User: The target is an HNH endonuclease signature motif containing protein: MSKKEIRQQFRNSVFKRDNFTCQVCHTQQPEELLDAHHITDRNEMPNGGYVAENGITVCKGSCHMKVEKFHISEGKEWEPNLHPDDLYKRIGSNKELAIQKSEAL

The starting nanobody is: ELQLVESGGGLVQAGGSLTVSCAASGFTDDDYMEHWSRQAPGKERELVASIHENGNTLYADTVKGRFTISRDNAKNTLYLQMNSLKPEDTAMYYCARFDYEGTGYVYWGQGTQVTVSG

This is the structural model for those sequences.
């Protein structure tokens, strides 16, 4: 399966679980206005972490930038309640489960 | 090769203005974010401003209202316009690019020094 197909399956799974609703601002959006954010970065996950247990639906741009603050700051800064631990809890997951599922890719 | 090259740093008086630039080359992905971060002597690197490819921006509280991040897509160049500069803005300024759907890596430039006197 190509990287493009894996990415699209990841996006589809994440958006379907989240009912196409941004988990930061809670606004339902058309798919083209949404991103599937990797809660743990691709470079820290087996096989890139393209599993729904590592993904969360966010609005393109604004909400995506807020959740990426943790990664951009190398773990030093984050918006209130938008730490990866908070995001995992929001989707009923955790880093260990996401790693386990990613290893099966 | 993928490269980010900062320029435009220098010495400026407090209250002055300066624009730093970051020229990107070799990047092909359309799904990205770009950032300016800074590191003052003896301090950790801190995020200053971010821009999403759709034009949305986010700023650190310490620079809101004084700094403007922008992008010239034709030149593939990121800018940081810094106004009302203070001595505490003195730092090495780094640009970074995050290809969040492509490689998933954050790429960093080598930095440009901004020194605010007075």
């Amino acid at each position: 399966m190509s990287k493009k197909e894996i990415r699209q399956q990841f996006r589809n799974s994440v958006f379907k679980r989240d009912n196409f609703t941004c988990q930061v601002c809670h606004t339902q959006q058309p798919e083209e206005l949404l991103d599937a954010h990797h809660i743990t970065d691709r470079n820290e996950m087996p096989n890139g972490g393209y599993v729904a247990e590592n993904g969360i639906t966010v609005c393109k741009g604004s909400c995506h930038m807020k959740v990426e603050k943790f990664h951009i700051s190398e773990g030093k800064e984050w918006e209130p309640n938008l730490h990866p631990d908070d995001l995992y809890k929001r989707i009923g997951s955790n880093k260990e489960l996401a790693i386990q599922k990613s290893e099966a890719l | 090769e993928l490269q980010l090259v900062e320029s435009g740093g220098g010495l400026v008086q407090a209250g002055g203005s300066l624009t730093v630039s970051c020229a990107a080359s070799g990047f092909t992905d359309d799904d990205y974010m770009e950032h300016w971060s800074r590191q003052a002597p003896g301090k950790e690197r801190e995020l200053v401003a971010s821009i999403h490819e759709n034009g949305n921006t986010l700023y650190a509280d310490t620079v809101k209202g004084r700094f403007t991040i922008s992008r010239d897509n034709a030149k593939n160049t990121l800018y940081l316009q810094m106004n009302s500069l203070k001595p505490e803005d003195t730092a090495m300024y780094y640009c970074a690019r995050f290809d969040y759907e492509g490689t998933g890596y954050v790429y960093w430039g080598q930095g440009t020094q901004v020194t605010v006197s007075g």

Advisor: Every structure and effect on binding described here is computed by a model, not measured.

User: If Y100→E, numbering sequentially along the nanobody, were the only difference from the start, would binding remain the same?

Advisor: No, predicted binding falls sharply. In CDR3, Y100 rests against target H64, and its backbone hydrogen-bonds to target R42. With glutamate, the model cannot place the binder reliably, perhaps because an acidic side chain is a poor substitute for that ring.

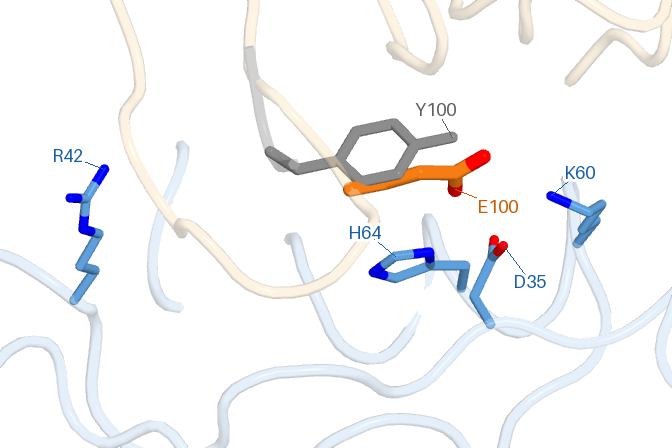
Y100→E beside target R42 and H64, with the old side chain gray, the new one orange and target residues blue. The close-ups each come from a single predicted structure, whose polar contacts are dashed; the discussion ignores those that don't recur across predictions.

User: Can I order M33→L without worrying about losing binding?

Advisor: No, binding is expected to drop steeply. M33, in CDR1, lies against the target's helical residues H64, M65 and E68. Leucine is also hydrophobic but yields no dependable complex, which suggests that shape matters here.

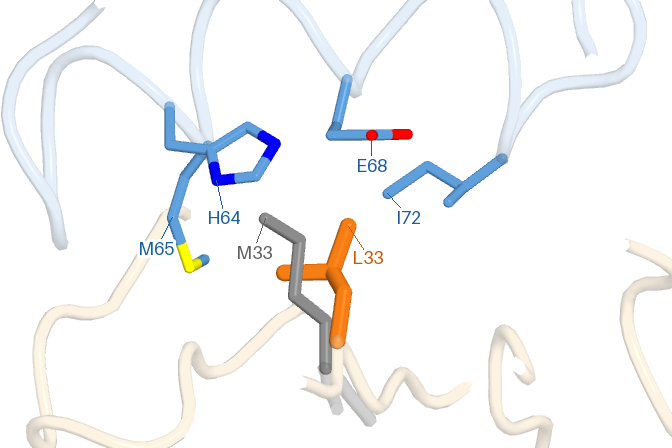
M33→L with target H64, M65, E68 and I72.

User: Could E101→W weaken the interaction?

Advisor: Yes, it is predicted to weaken it greatly. Binder E101 forms salt bridges with target R7 and R42. Tryptophan, bulky and neutral, cannot pair with those charges, which may be why the binder finds no settled position.

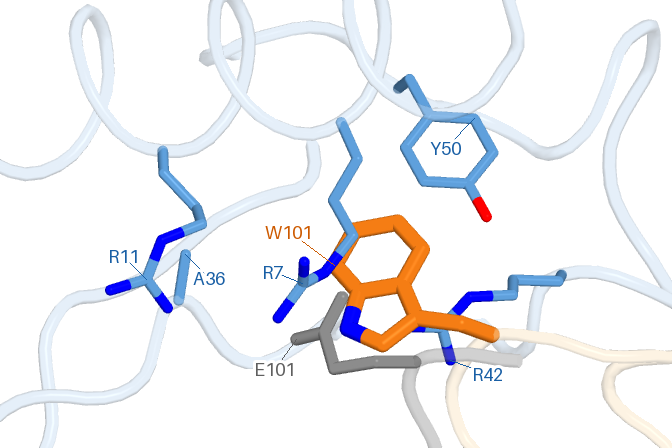
E101→W laid onto the earlier design's pose, near target R7, R11 and R42.

User: How does H52→D change affinity?

Advisor: It raises predicted affinity, so D52 enters the parent sequence, the best design so far. In CDR2, H52 hydrogen-bonds to the backbone of target G61 and leans on G61 and M65. Aspartate only grazes them, and binder E101 now sits near the like-charged target D35. These contacts do not explain the gain.

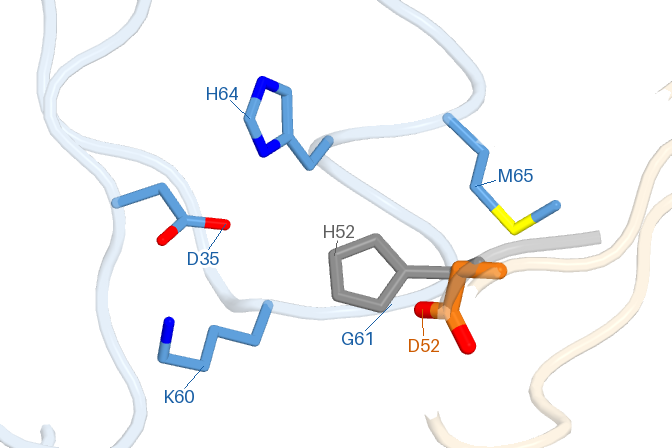
H52→D with target D35, G61 and M65.

User: After M33→I, does binding go down?

Advisor: No, modelled binding rises substantially, and the parent sequence takes on I33. Isoleucine keeps target M65 and E68 while trading H64 for I72. Binder H35 gains a hydrogen bond to the I72 backbone, and binder W108 now touches and hydrogen-bonds to target E74. Branching near the backbone may let this whole face seat better.

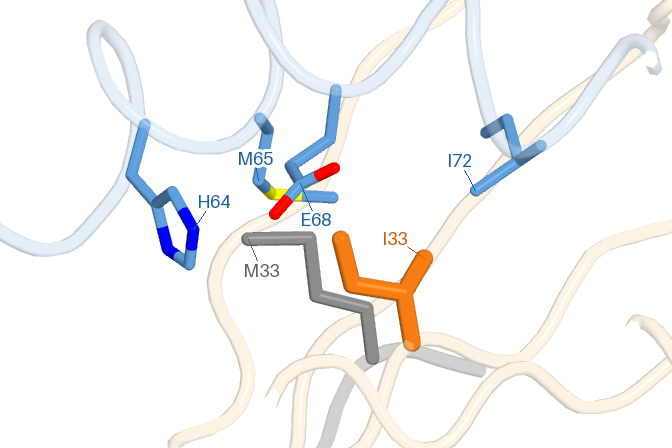
M33→I among target H64, M65, E68 and I72.

User: What happens to binding if we go with Y100→R?

Advisor: It is roughly unchanged in the prediction, so Y100 stays. Arginine gives up the contacts with target H64 and R42 but forms a salt bridge with target E68, which plausibly compensates.

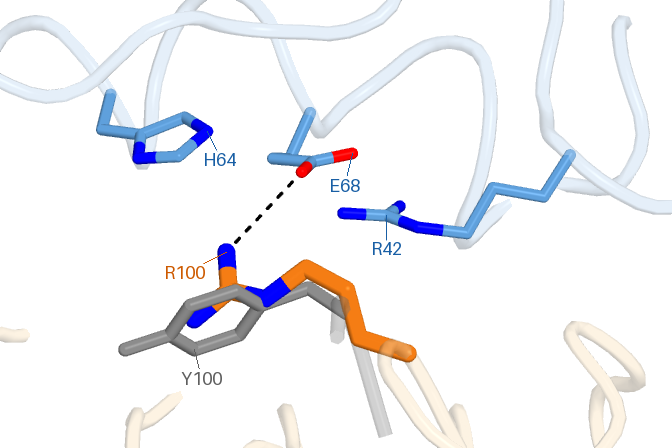
Y100→R with target R42, H64 and E68.

User: If G102→K were the only difference from the parent sequence, would binding remain the same?

Advisor: No, it is predicted to decrease. Glycine and lysine both merely brush target R42, so the contacts offer no explanation. CDR3 may need glycine's backbone freedom here.

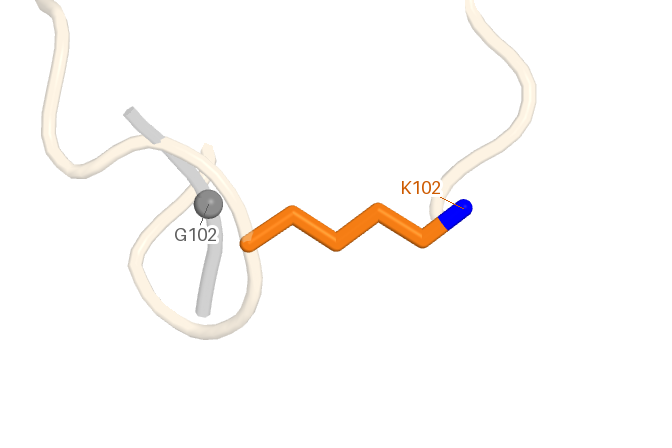
G102→K, with no target residue close enough to be drawn.

User: Can I order G104→N without losing binding?

Advisor: Yes, predicted binding holds steady, though the parent sequence keeps G104. Glycine hardly meets target D41 and N43, whereas asparagine lies against D41 and R42 and hydrogen-bonds to R42 and, through its own backbone, N43. Binder E101 loses its salt bridge to target R7, possibly cancelling the benefit.

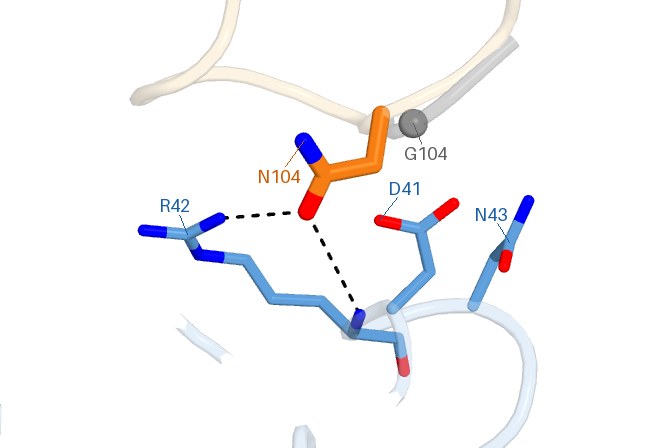
G104→N with target D41, R42 and N43.

User: Could V106→A weaken the interaction?

Advisor: Yes, the model expects a large loss. Binder V106 touches target I72, while alanine makes no lasting contact. Binder I33 also loses I72, and the hydrogen bonds from binder H35 and W108 disappear. Valine seems to brace the surrounding patch.

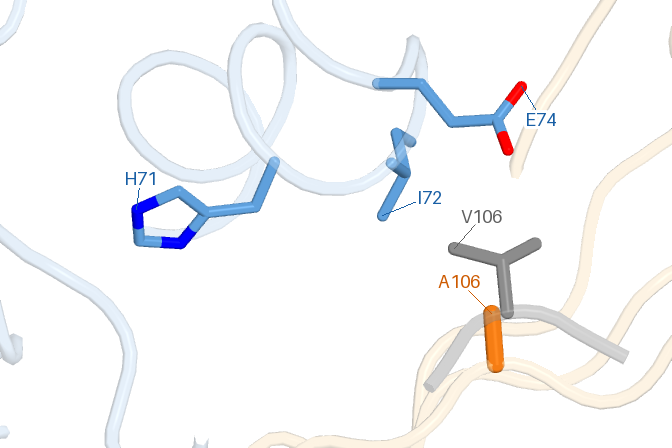
V106→A with target H71, I72 and E74.

User: How does Y100→K change affinity?

Advisor: Computed affinity stays about level, and the replacement is not kept. Lysine preserves both the backbone hydrogen bond to target R42 and the packing against target H64, its long hydrocarbon stem apparently standing in for the ring.

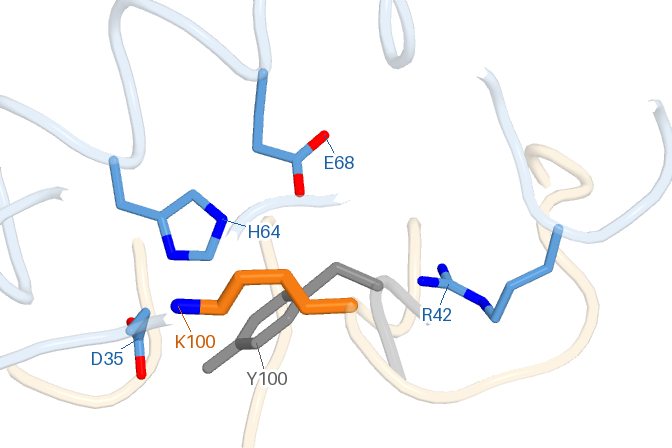
Y100→K with target D35, R42, H64 and E68.

User: Does binding go down after Y100→S?

Advisor: Yes, predicted binding drops heavily, and no credible arrangement emerges. Serine is probably too short to reach target H64, as tyrosine and lysine do, or target E68, as arginine does.

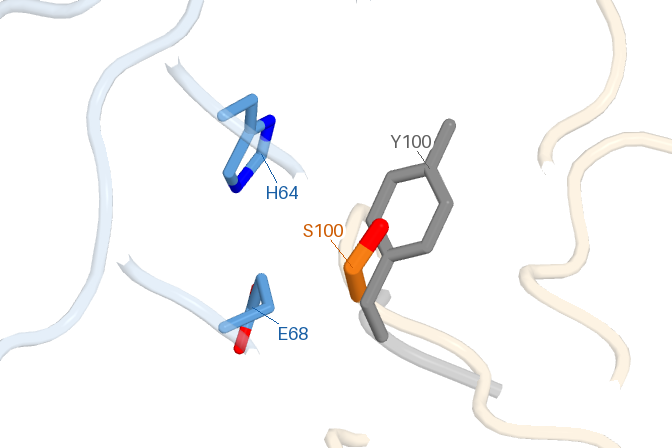
Y100→S with target H64 and E68.

User: What happens if we go with N56→K?

Advisor: Binding is predicted to get much weaker. N56, in CDR2, sits against target G61, and with lysine the binder's placement becomes uncertain. A long, charged side chain may not fit so close to that loop.

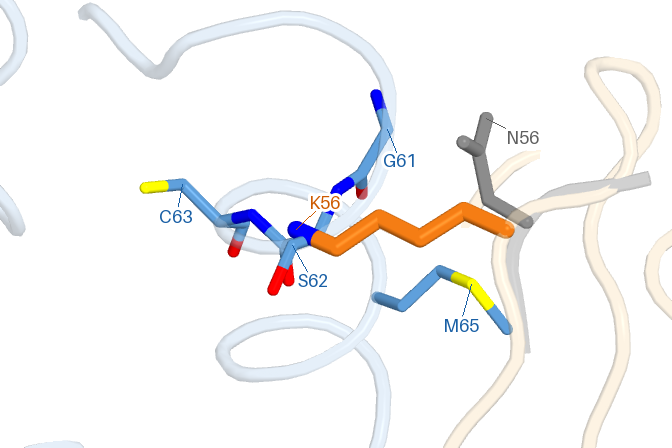
N56→K laid onto the earlier design's pose, near target G61, S62 and M65.

User: With I33→F as the only replacement, would binding remain the same?

Advisor: No, the prediction is far weaker. Phenylalanine retains target M65, E68 and I72 and adds H64, but binder H35 loses its hydrogen bond to I72 and binder W108 leaves target E74. The larger ring may prop the surfaces apart.

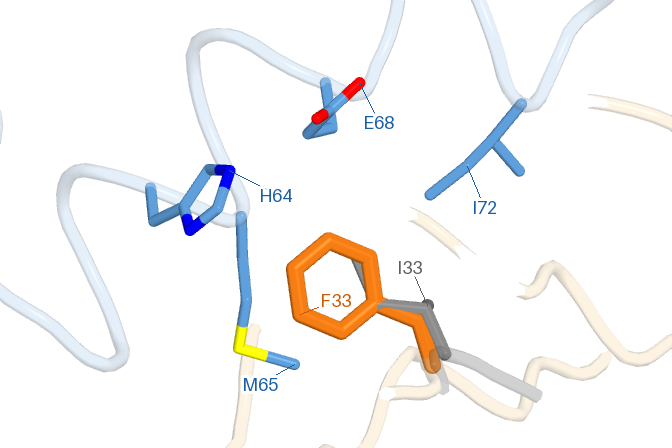
I33→F with target H64, M65, E68 and I72.

User: Can I order N56→D without worrying about binding?

Advisor: No, binding is expected to drop. Aspartate is about the size of asparagine and still meets target G61, so contacts alone do not account for it. Since lysine also fares badly, a neutral side chain may be preferred.

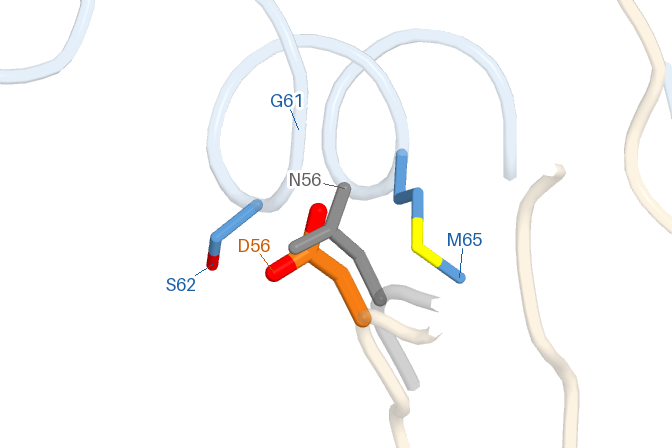
N56→D with target G61, S62 and M65.

User: Could G102→E weaken the interaction?

Advisor: Yes, it does in the model. Where glycine only skims target R42, glutamate gains a salt bridge and a backbone hydrogen bond to target K3. However, target I72 loses its packing with binder I33 and its hydrogen bond with binder H35, which may cost more.

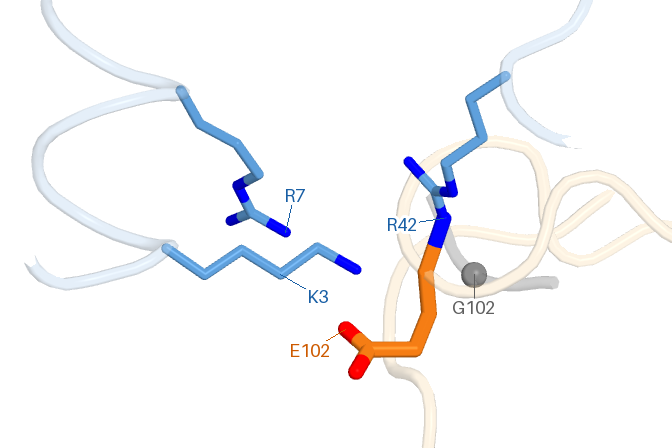
G102→E with target K3, R7 and R42.

User: How does F98→I change affinity?

Advisor: It lowers predicted affinity severely. In the parent sequence, F98 of CDR3 nestles against target D41, H71 and I72. Isoleucine gives no trustworthy complex, presumably because it cannot span that surface as a flat ring does.

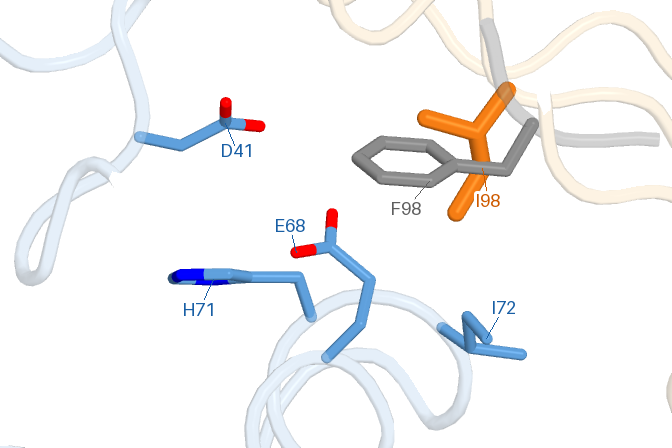
F98→I with target D41, E68, H71 and I72.

User: After I33→L, does binding go down?

Advisor: Yes, by a wide margin in the prediction. Leucine touches target M65, E68 and I72 just as isoleucine does, so its partners do not reveal why. The two differ in where they branch, again pointing to precise shape.

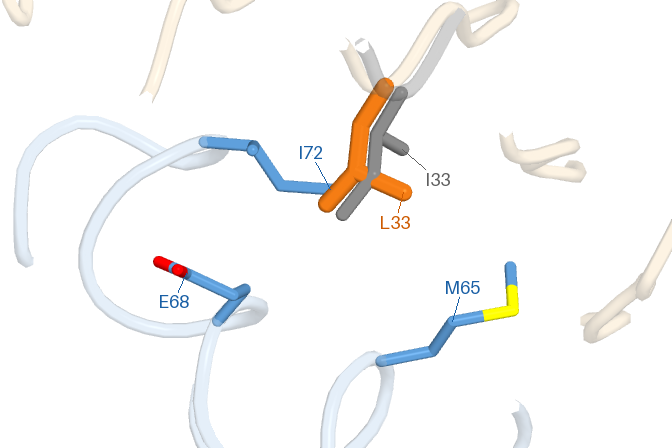
I33→L with target M65, E68 and I72.

User: What happens to binding with F98→Y?

Advisor: It is predicted to improve, and this step adds Y98 to the parent sequence. The ring still lies against target D41, H71 and I72, and the residue now hydrogen-bonds to D41 and H71. The added hydroxyl likely satisfies these polar neighbors without sacrificing packing.

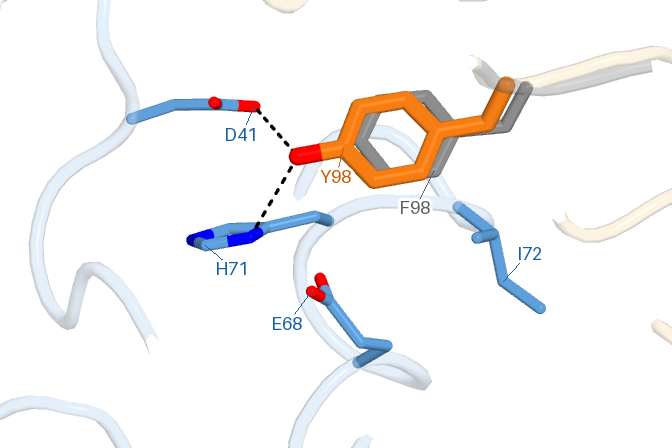
F98→Y with target D41, E68, H71 and I72.

User: If G102→E were the only difference from this updated parent sequence, would binding remain the same?

Advisor: No, computed binding decreases again, so G102 stays. Glutamate replaces a glancing contact with target R42 by salt bridges to K3 and R7. Binder Y98 gains a hydrogen bond to target E68, and the binder's E101 backbone gains one to R42. Yet binder V106 comes away from target I72 and E74, which appears to outweigh the additions.

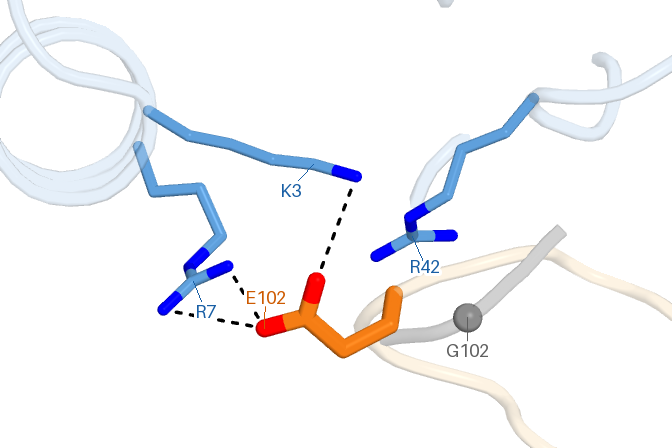
G102→E beside target K3, R7 and R42.

User: Which design ranks best overall?

Advisor: The one carrying H52→D, M33→I and F98→Y, which has a confidently modelled interface and is predicted to bind far better than the start: ELQLVESGGGLVQAGGSLTVSCAASGFTDDDYIEHWSRQAPGKERELVASIDENGNTLYADTVKGRFTISRDNAKNTLYLQMNSLKPEDTAMYYCARYDYEGTGYVYWGQGTQVTVSG

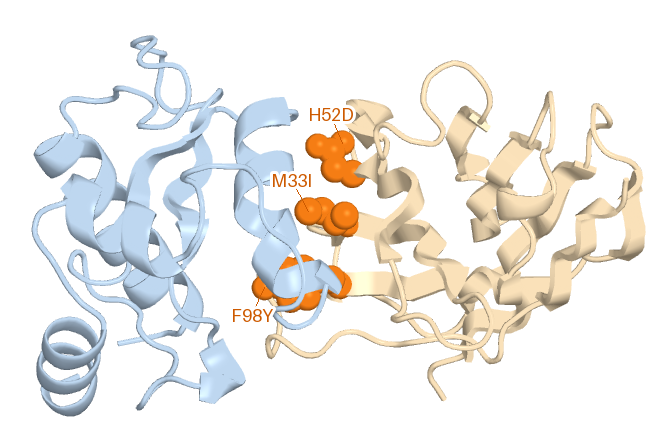
The whole final complex, with the target pale blue, the binder pale orange and side chains that differ from the start as orange spheres.

User: What does this target want from a binder?

Advisor: The predictions favor a close, largely hydrophobic fit along the target's helical stretch from M65 to I72. On the binder, that means isoleucine at 33, valine at 106 and an aromatic ring at 98, preferably tyrosine, supported by hydrogen bonds from H35 and W108.

Elsewhere on the binder, they favor glutamate at 101 facing target R7 and R42, and tyrosine, lysine or arginine at 100. Aspartate is preferred at 52, asparagine at 56 and glycine at 102.

They disfavor leucine or phenylalanine at 33, isoleucine at 98, serine or glutamate at 100, tryptophan at 101, alanine at 106, and either charge at 56 or 102. Extra contacts bring no predicted gain when they come with a looser fit around target I72.